Student: The target is maleate cis-trans isomerase from an unclassified Beijerinckia.

Target sequence: MKFGCIAPSVIQLPWDLPALLPDEVQALTVTLNVRNGLPGEHERALDAMRRAADVLIDEGAKAIVVMGVPVAARRGFGPDRAALAALMAERGAIPIISSLAASALALAHAGAKHPLFITQYNAEVNAQIVAYCREAGVEAAGIVGLGASNAAQVNVLTVSDYDTLTKRALEEHPEADGIFLSARGNLLNLSRELAVSFQLPVIEQIKASVWWSLSQLGVARDIILEDRHHVRRTFKTAR

Starting minibinder: KFKFNRYLFRSVDDDFDDEEIFLVQKLQILQELYNRLAEKVDDSDDEAAEELLEEIEEKIDKAKNDFLKHQGNKPVFF

Here is the predicted structure of the unmutated complex.
Amino acid sequence: MKFGCIAPSVIQLPWDLPALLPDEVQALTVTLNVRNGLPGEHERALDAMRRAADVLIDEGAKAIVVMGVPVAARRGFGPDRAALAALMAERGAIPIISSLAASALALAHAGAKHPLFITQYNAEVNAQIVAYCREAGVEAAGIVGLGASNAAQVNVLTVSDYDTLTKRALEEHPEADGIFLSARGNLLNLSRELAVSFQLPVIEQIKASVWWSLSQLGVARDIILEDRHHVRRTFKTAR
Amino acid sequence: KFKFNRYLFRSVDDDFDDEEIFLVQKLQILQELYNRLAEKVDDSDDEAAEELLEEIEEKIDKAKNDFLKHQGNKPVFF
Repeated sequence: MKFGCIAPSVIQLPWDLPALLPDEVQALTVTLNVRNGLPGEHERALDAMRRAADVLIDEGAKAIVVMGVPVAARRGFGPDRAALAALMAERGAIPIISSLAASALALAHAGAKHPLFITQYNAEVNAQIVAYCREAGVEAAGIVGLGASNAAQVNVLTVSDYDTLTKRALEEHPEADGIFLSARGNLLNLSRELAVSFQLPVIEQIKASVWWSLSQLGVARDIILEDRHHVRRTFKTAR
Repeated sequence: KFKFNRYLFRSVDDDFDDEEIFLVQKLQILQELYNRLAEKVDDSDDEAAEELLEEIEEKIDKAKNDFLKHQGNKPVFF
């Protein structure tokens, strides 16, 4: 069985994803080359996304996850779901979702009603994420970010930066009943360590994306409610 | 049939320049090597193979860094 991912850039490929795959499941990621916010960038990216979906369908993908949290957050929950449904309406009826939508669904599935949001982003993107998730029925207990505004600033963030920020933010939000981690697919080990240490569900966006995809493929594994996949080989040191 | 192809990636080559294409191809080769070796190490405790996986991870990081430097400062697109 196979699902596909569409990544905005090669630097944001979900390197933790192989560690989450059951033996019977294959994943293919198609990377775009989204570089800057120049006029016309969105139309060009949308056209490239259509081609990427066609590649994934031709390769036998039966579900697709689209990465790019800021793009999804800016749209809002309903419009994001509608835009992806419209993209697929002419390409067959296979399921498609954004990683942010999958994350909101995973938080709800884990029973996190007031999760703490930990992101790599600045305040503007963070506000859009909170509003997006509220529309999806997930009310953040709080949101804190590492303040990145571009890919280079994201690439220098470390697992330790997320660990330190999360632990400090939890002290300020004792009401939090879950944690959401937004990163470029390098936090799987940290997410598991935090879940054990604080006895809270911890949803990382790549894990949420794989969980949703497995559900759409009919795989009888619930990786959100199970902690059975070993991740000693993660990109936790993704330098 | 081997399971080393459980995860693959490719690019949509519509607007990549020559350096970007080179770095994407390098990353594809490195990912394929990583996947092949990781499948063989998945159920074993081979210390030498684990060290090689770490070397491949470092090369992947460097190639991603080189890609970012080539593109300069860009908006955040996650």

All structures and effects on binding here are computed predictions, not measurements. What does N5M+R6K+N35Q+V76A do to the binder?

Tutor: It is predicted to be beneficial and becomes the parent sequence. In the binder's opening loop, K6 keeps arginine's salt bridge to target D23 and adds a hydrogen bond to target L21, while M5's backbone bonds to target Q26. These may secure the loop, though no substitution is tested alone.

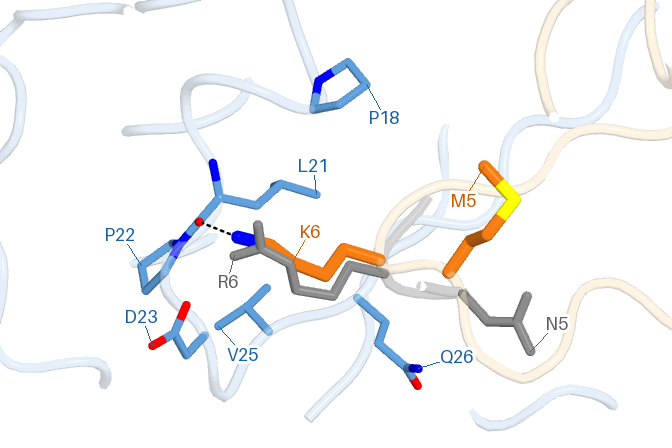
R6K and N5M near target L21, D23 and Q26, with old side chains gray, new ones orange and target residues blue. In every panel, a dashed line is a polar contact in that particular model; the discussion ignores those that don't recur across predictions.

Student: What about Y7R+R10Q+E20N+E50K?

Tutor: That comes out behind in the prediction, so the parent stays. On the binder's strand, Y7 lay against target L17 and P18 and hydrogen-bonded to T29, whereas arginine only grazes T29. R10Q and E50K remove salt bridges to target E59 and R233, and the pose shifts. Any of these losses could contribute.

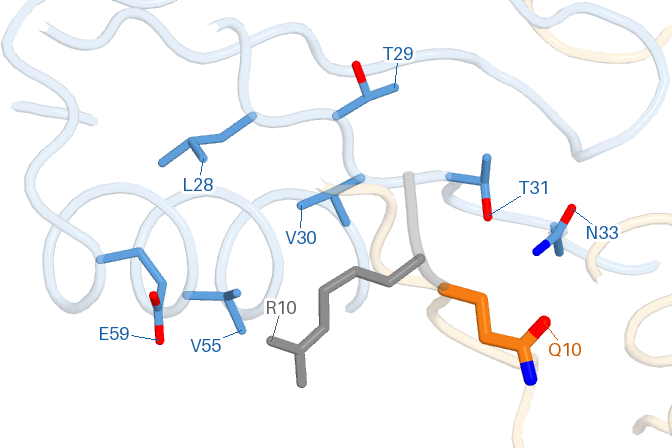
R10Q with target T29, T31 and E59.

Student: And F9E+F78L?

Tutor: It is predicted to be strongly deleterious, with no reliable placement of the binder. Its F9 rested against target V10, L13 and T29, and its terminal F78 against Y121, A151 and V154. Putting a charge on the largely nonpolar patch under F9 is a plausible cause.

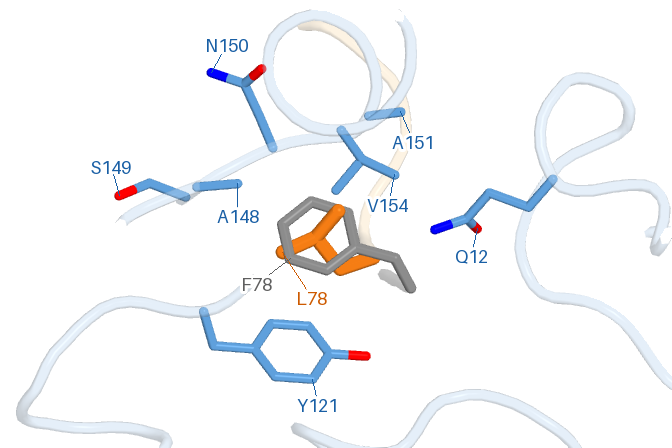
F78L with target Q12, Y121, A151 and V154.

Student: How does K6N+F9Y+D15T+P75Y fare?

Tutor: It falls far behind in the prediction, again without a trustworthy complex. The binder gives up the charges that paired K6 with target D23 and D15 with target R44, and tyrosine brings a hydroxyl to F9's nonpolar site. I can't separate their effects.

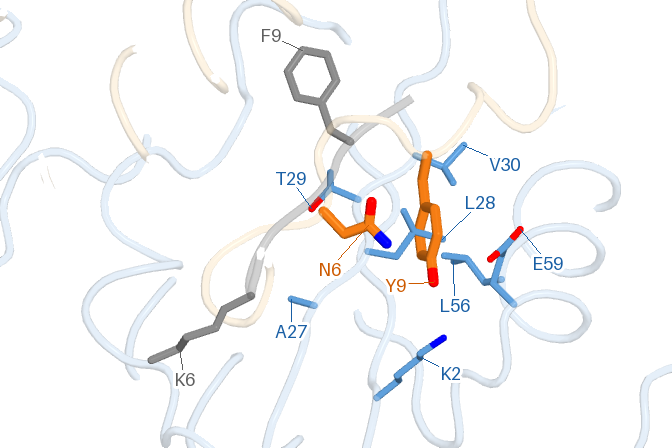
F9Y and K6N laid onto the parent's pose, near target A27, L28 and T29.

Student: What happens with S11P+D15S+E58L+F78N?

Tutor: This variant comes out ahead in the prediction and is the new parent. Binder S15 hydrogen-bonds to target N33 and R44, while binder D13 takes over the salt bridge to R44. P11 and L58 make no lasting contact, and N78 loses those phenylalanine had, so the contacts explain the gain only partly.

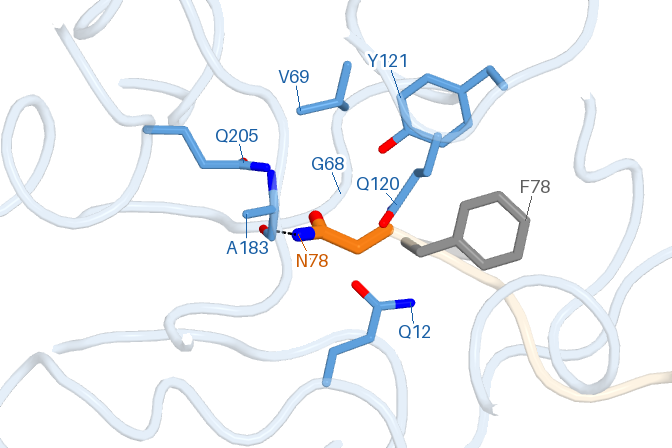
F78N with target Q12 and Y121.

Student: And L8R+D13K+I60V+L68H?

Tutor: The prediction is strongly deleterious, and the binder finds no dependable pose. Its L8 touched target L28, V30 and V55, and its L68 touched I11, A151 and A152, so both nonpolar patches receive polar side chains. D13K also puts a positive charge where target R44 had an acidic partner, which may add repulsion.

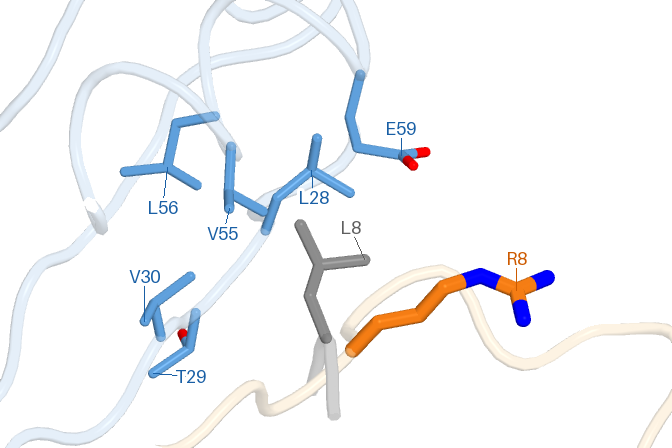
L8R laid onto the parent's pose, beside target L28, V30, V55 and E59.

Student: What does F2M+V12P+I60S give?

Tutor: Another variant far behind in the prediction, with its placement uncertain. Binder V12 sat against target V30, R51 and A52, and proline would constrain that backbone and remove its amide hydrogen. In the second helix, serine probably covers target W15 less well than I60 did.

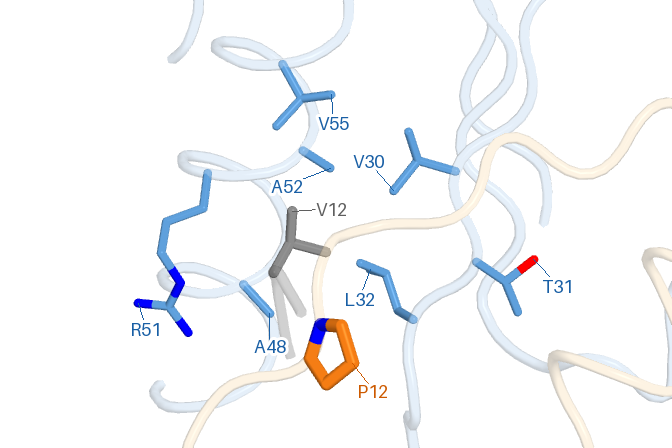
V12P laid onto the parent's pose, near target V30, R51 and A52.

Student: How about Q31Y+K74N+N78L?

Tutor: It is predicted to be beneficial and replaces the parent. In the first helix, Y31 keeps glutamine's contact with target L13 and extends to W15. In the tail, N74 hydrogen-bonds to target R35 and N36, where lysine hardly reached, and L78 settles against target P8, A151 and V154. Leucine's fit here suggests that F9E was the problem in F9E+F78L.

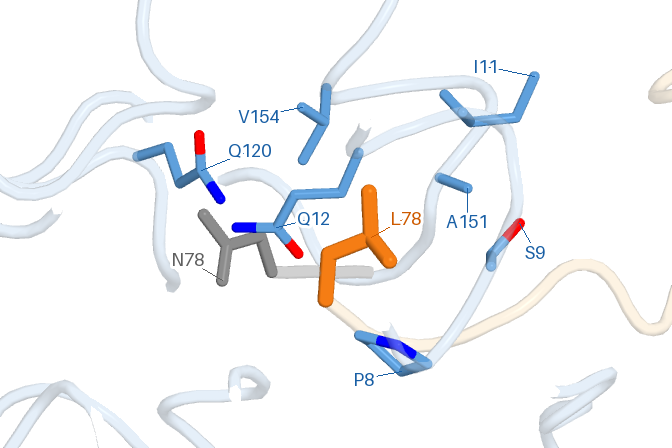
N78L with target P8, Q12, A151 and V154.

Student: What of F16L+E57K+Q71R?

Tutor: A strongly deleterious prediction. Binder E57 formed a salt bridge with target R233, which lysine cannot keep. Q71 hydrogen-bonded to target N33, whereas arginine brings a like charge close to target R35. L16 also loses phenylalanine's contact with target L32. Added positive charge probably suits these basic surroundings poorly.

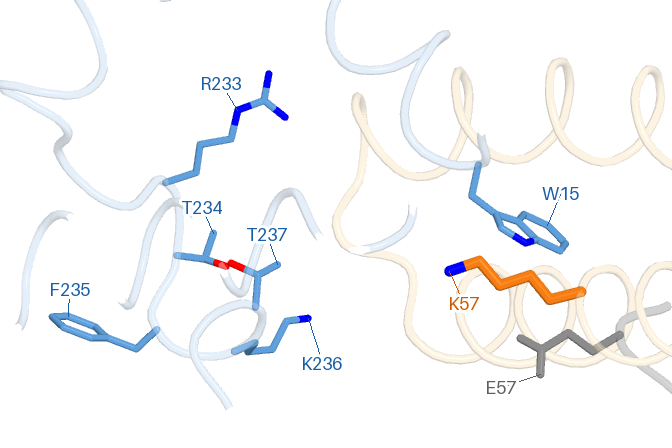
E57K with target W15, R233, F235 and K236.

Student: And K3D+K6S+N65K+L68V?

Tutor: That lands far behind in the prediction, with a shifted pose. Binder position 6 loses its backbone bonds to target A27 and T29, K65 loses asparagine's hydrogen bond to target N155, and the shorter V68 only brushes target I11 and A152. D3's new bond to target Q26 apparently cannot compensate.

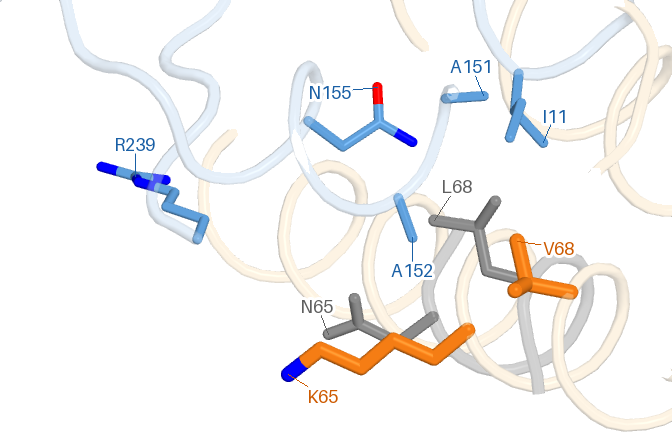
L68V and N65K with target I11, A151, A152 and N155.

Student: What does L8T+F77I do?

Tutor: It is predicted to be beneficial, so it is carried forward. T8 gives up leucine's side-chain contacts but pairs its backbone with target A27 as well as T29, and threonine generally favors strands. I77 trades phenylalanine's contacts around target P70 and Y121 for P8, V34 and R35, adding backbone bonds to Q12 and V34. Either could explain the gain.

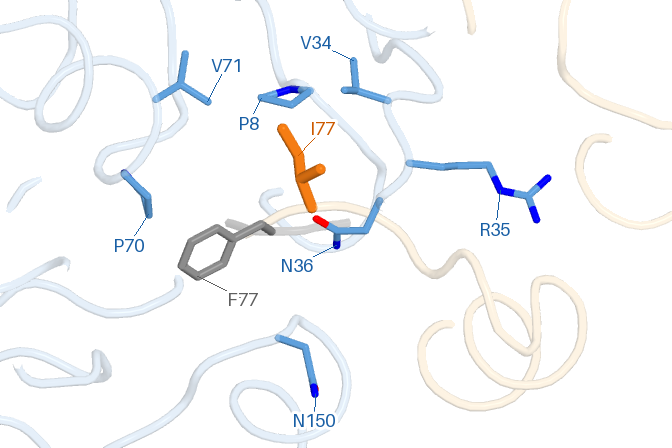
F77I with target P8, V34, R35, N36 and P70.

Student: How does Y7F+L53I+F67L+Q71I compare?

Tutor: It comes out far behind in the prediction. F7 still lies against target L17 and P18 but lacks the hydroxyl that bonded to T29. I71 loses glutamine's bonds to target N33 and R35, and I53 draws away from target R233, while L67 still meets target V10. The lost hydrogen bonds may matter most.

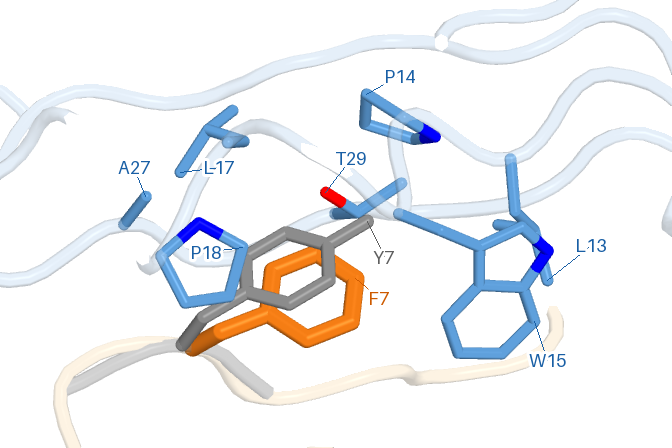
Y7F with target L17, P18 and T29.

Student: What about T8E+D45P+E51A+K64S?

Tutor: It is predicted to be deleterious. E8 preserves the strand pairing, and binder positions 45 and 51 stay off the interface. The clearest loss is at K64, which lay along target I11 and bonded to L13's backbone, a reach serine lacks.

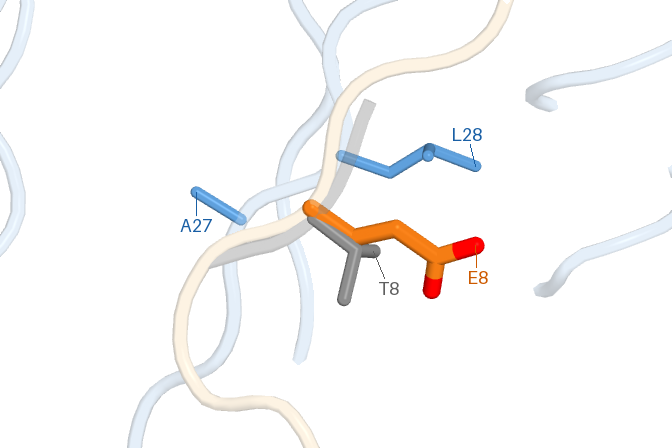
T8E with target A27 and L28.

Student: And R10Y+P75R?

Tutor: The variant trails the parent in the prediction. Y10 keeps the backbone pairing but forfeits the salt bridge to target E59, as glutamine did earlier. R75 bonds to target N36 and G37, yet neighboring binder N74 loses bonds to R35 and N36. Either loss could be responsible.

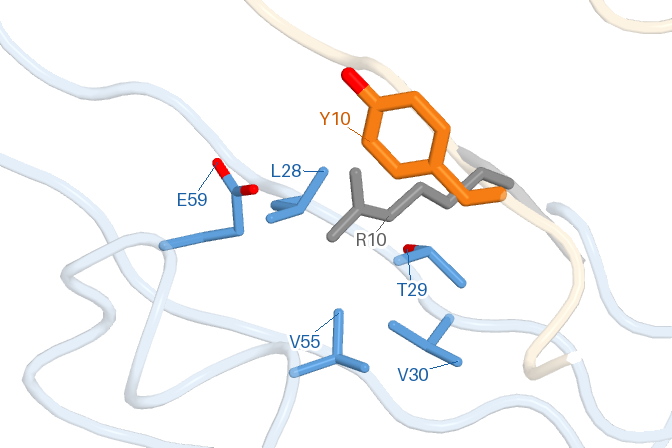
R10Y with target L28, T29 and E59.

Student: What comes of D13P+F16Y+D46A+D61E?

Tutor: It is predicted to be neutral, and the parent stays. P13 gains contact with target V55, and Y16 hydrogen-bonds to target T31. E61, however, leaves target W15 and the R184 salt bridge for F235 and T237. Gains and losses may cancel.

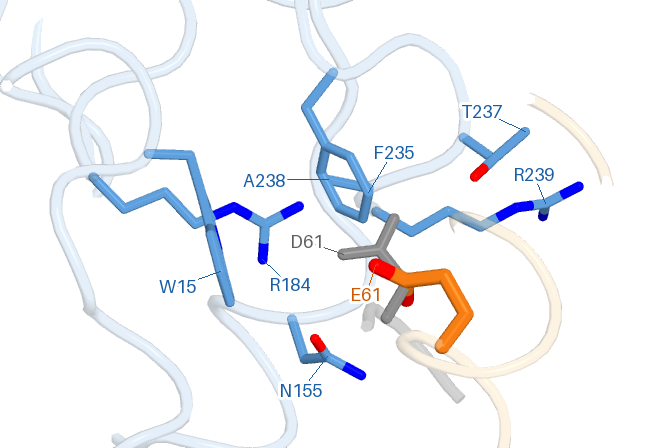
D61E with target W15, R184, F235 and T237.

Student: And D14E+S15D?

Tutor: The prediction is about level, so neither is kept. Both binder loop residues had only glancing contacts. E14 makes none that last, while D15 gains a salt bridge to target R51 and a backbone bond to N33, without evident benefit.

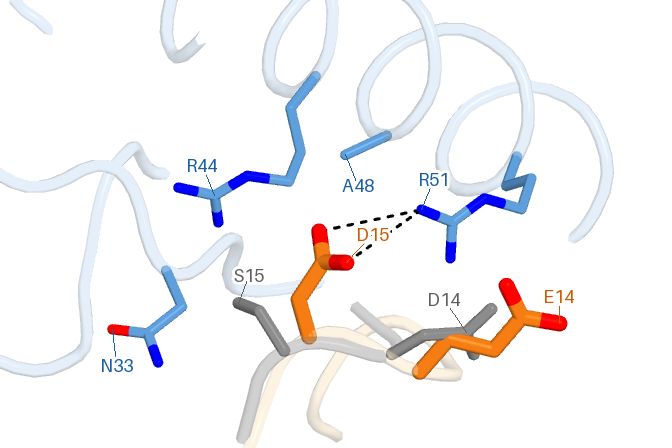
S15D and D14E with target N33, R44 and R51.

Student: Which design is best overall?

Tutor: The parent produced by L8T+F77I, which is far ahead of the start in the prediction and has a confidently modelled interface.

Its sequence: KFKFMKYTFRPVDDSFDDEEIFLVQKLQILYELYQRLAEKVDDSDDEAAEELLEEIELKIDKAKNDFLKHQGNNPAIL

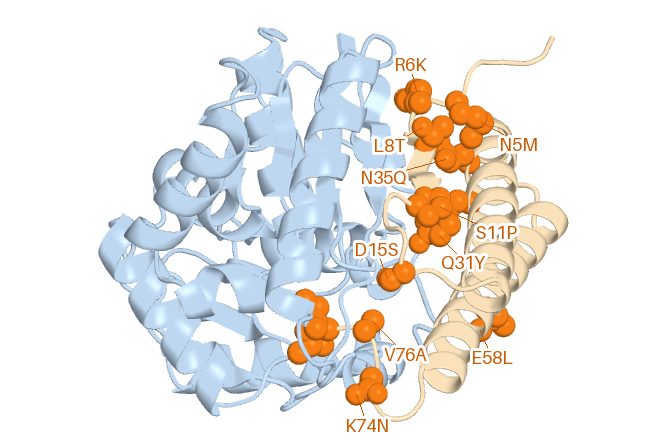
The final complex, with the target pale blue, the binder pale orange and side chains that differ from the start as orange spheres.

Student: What does this target want from a binder?

Tutor: The predictions favor a strand whose backbone, across binder positions 6 to 12, pairs with target A27, T29 and T31. Along it they favor tyrosine at 7, phenylalanine at 9, and positive side chains at 6 and 10 for target D23 and E59.

On the helices, they favor large nonpolar groups at 31, 60, 67 and 68 around target V10, I11 and W15, an acid at 57, lysine's reach at 64, and hydrogen-bonding amides at 65 and 71. In the tail, they favor asparagine at 74 and aliphatic residues at 77 and 78.

They disfavor polar replacements at 9, shorter side chains at 60, 64 and 68, and positive charge near target R35 and R233. Since every variant combines substitutions, each of these preferences is an inference.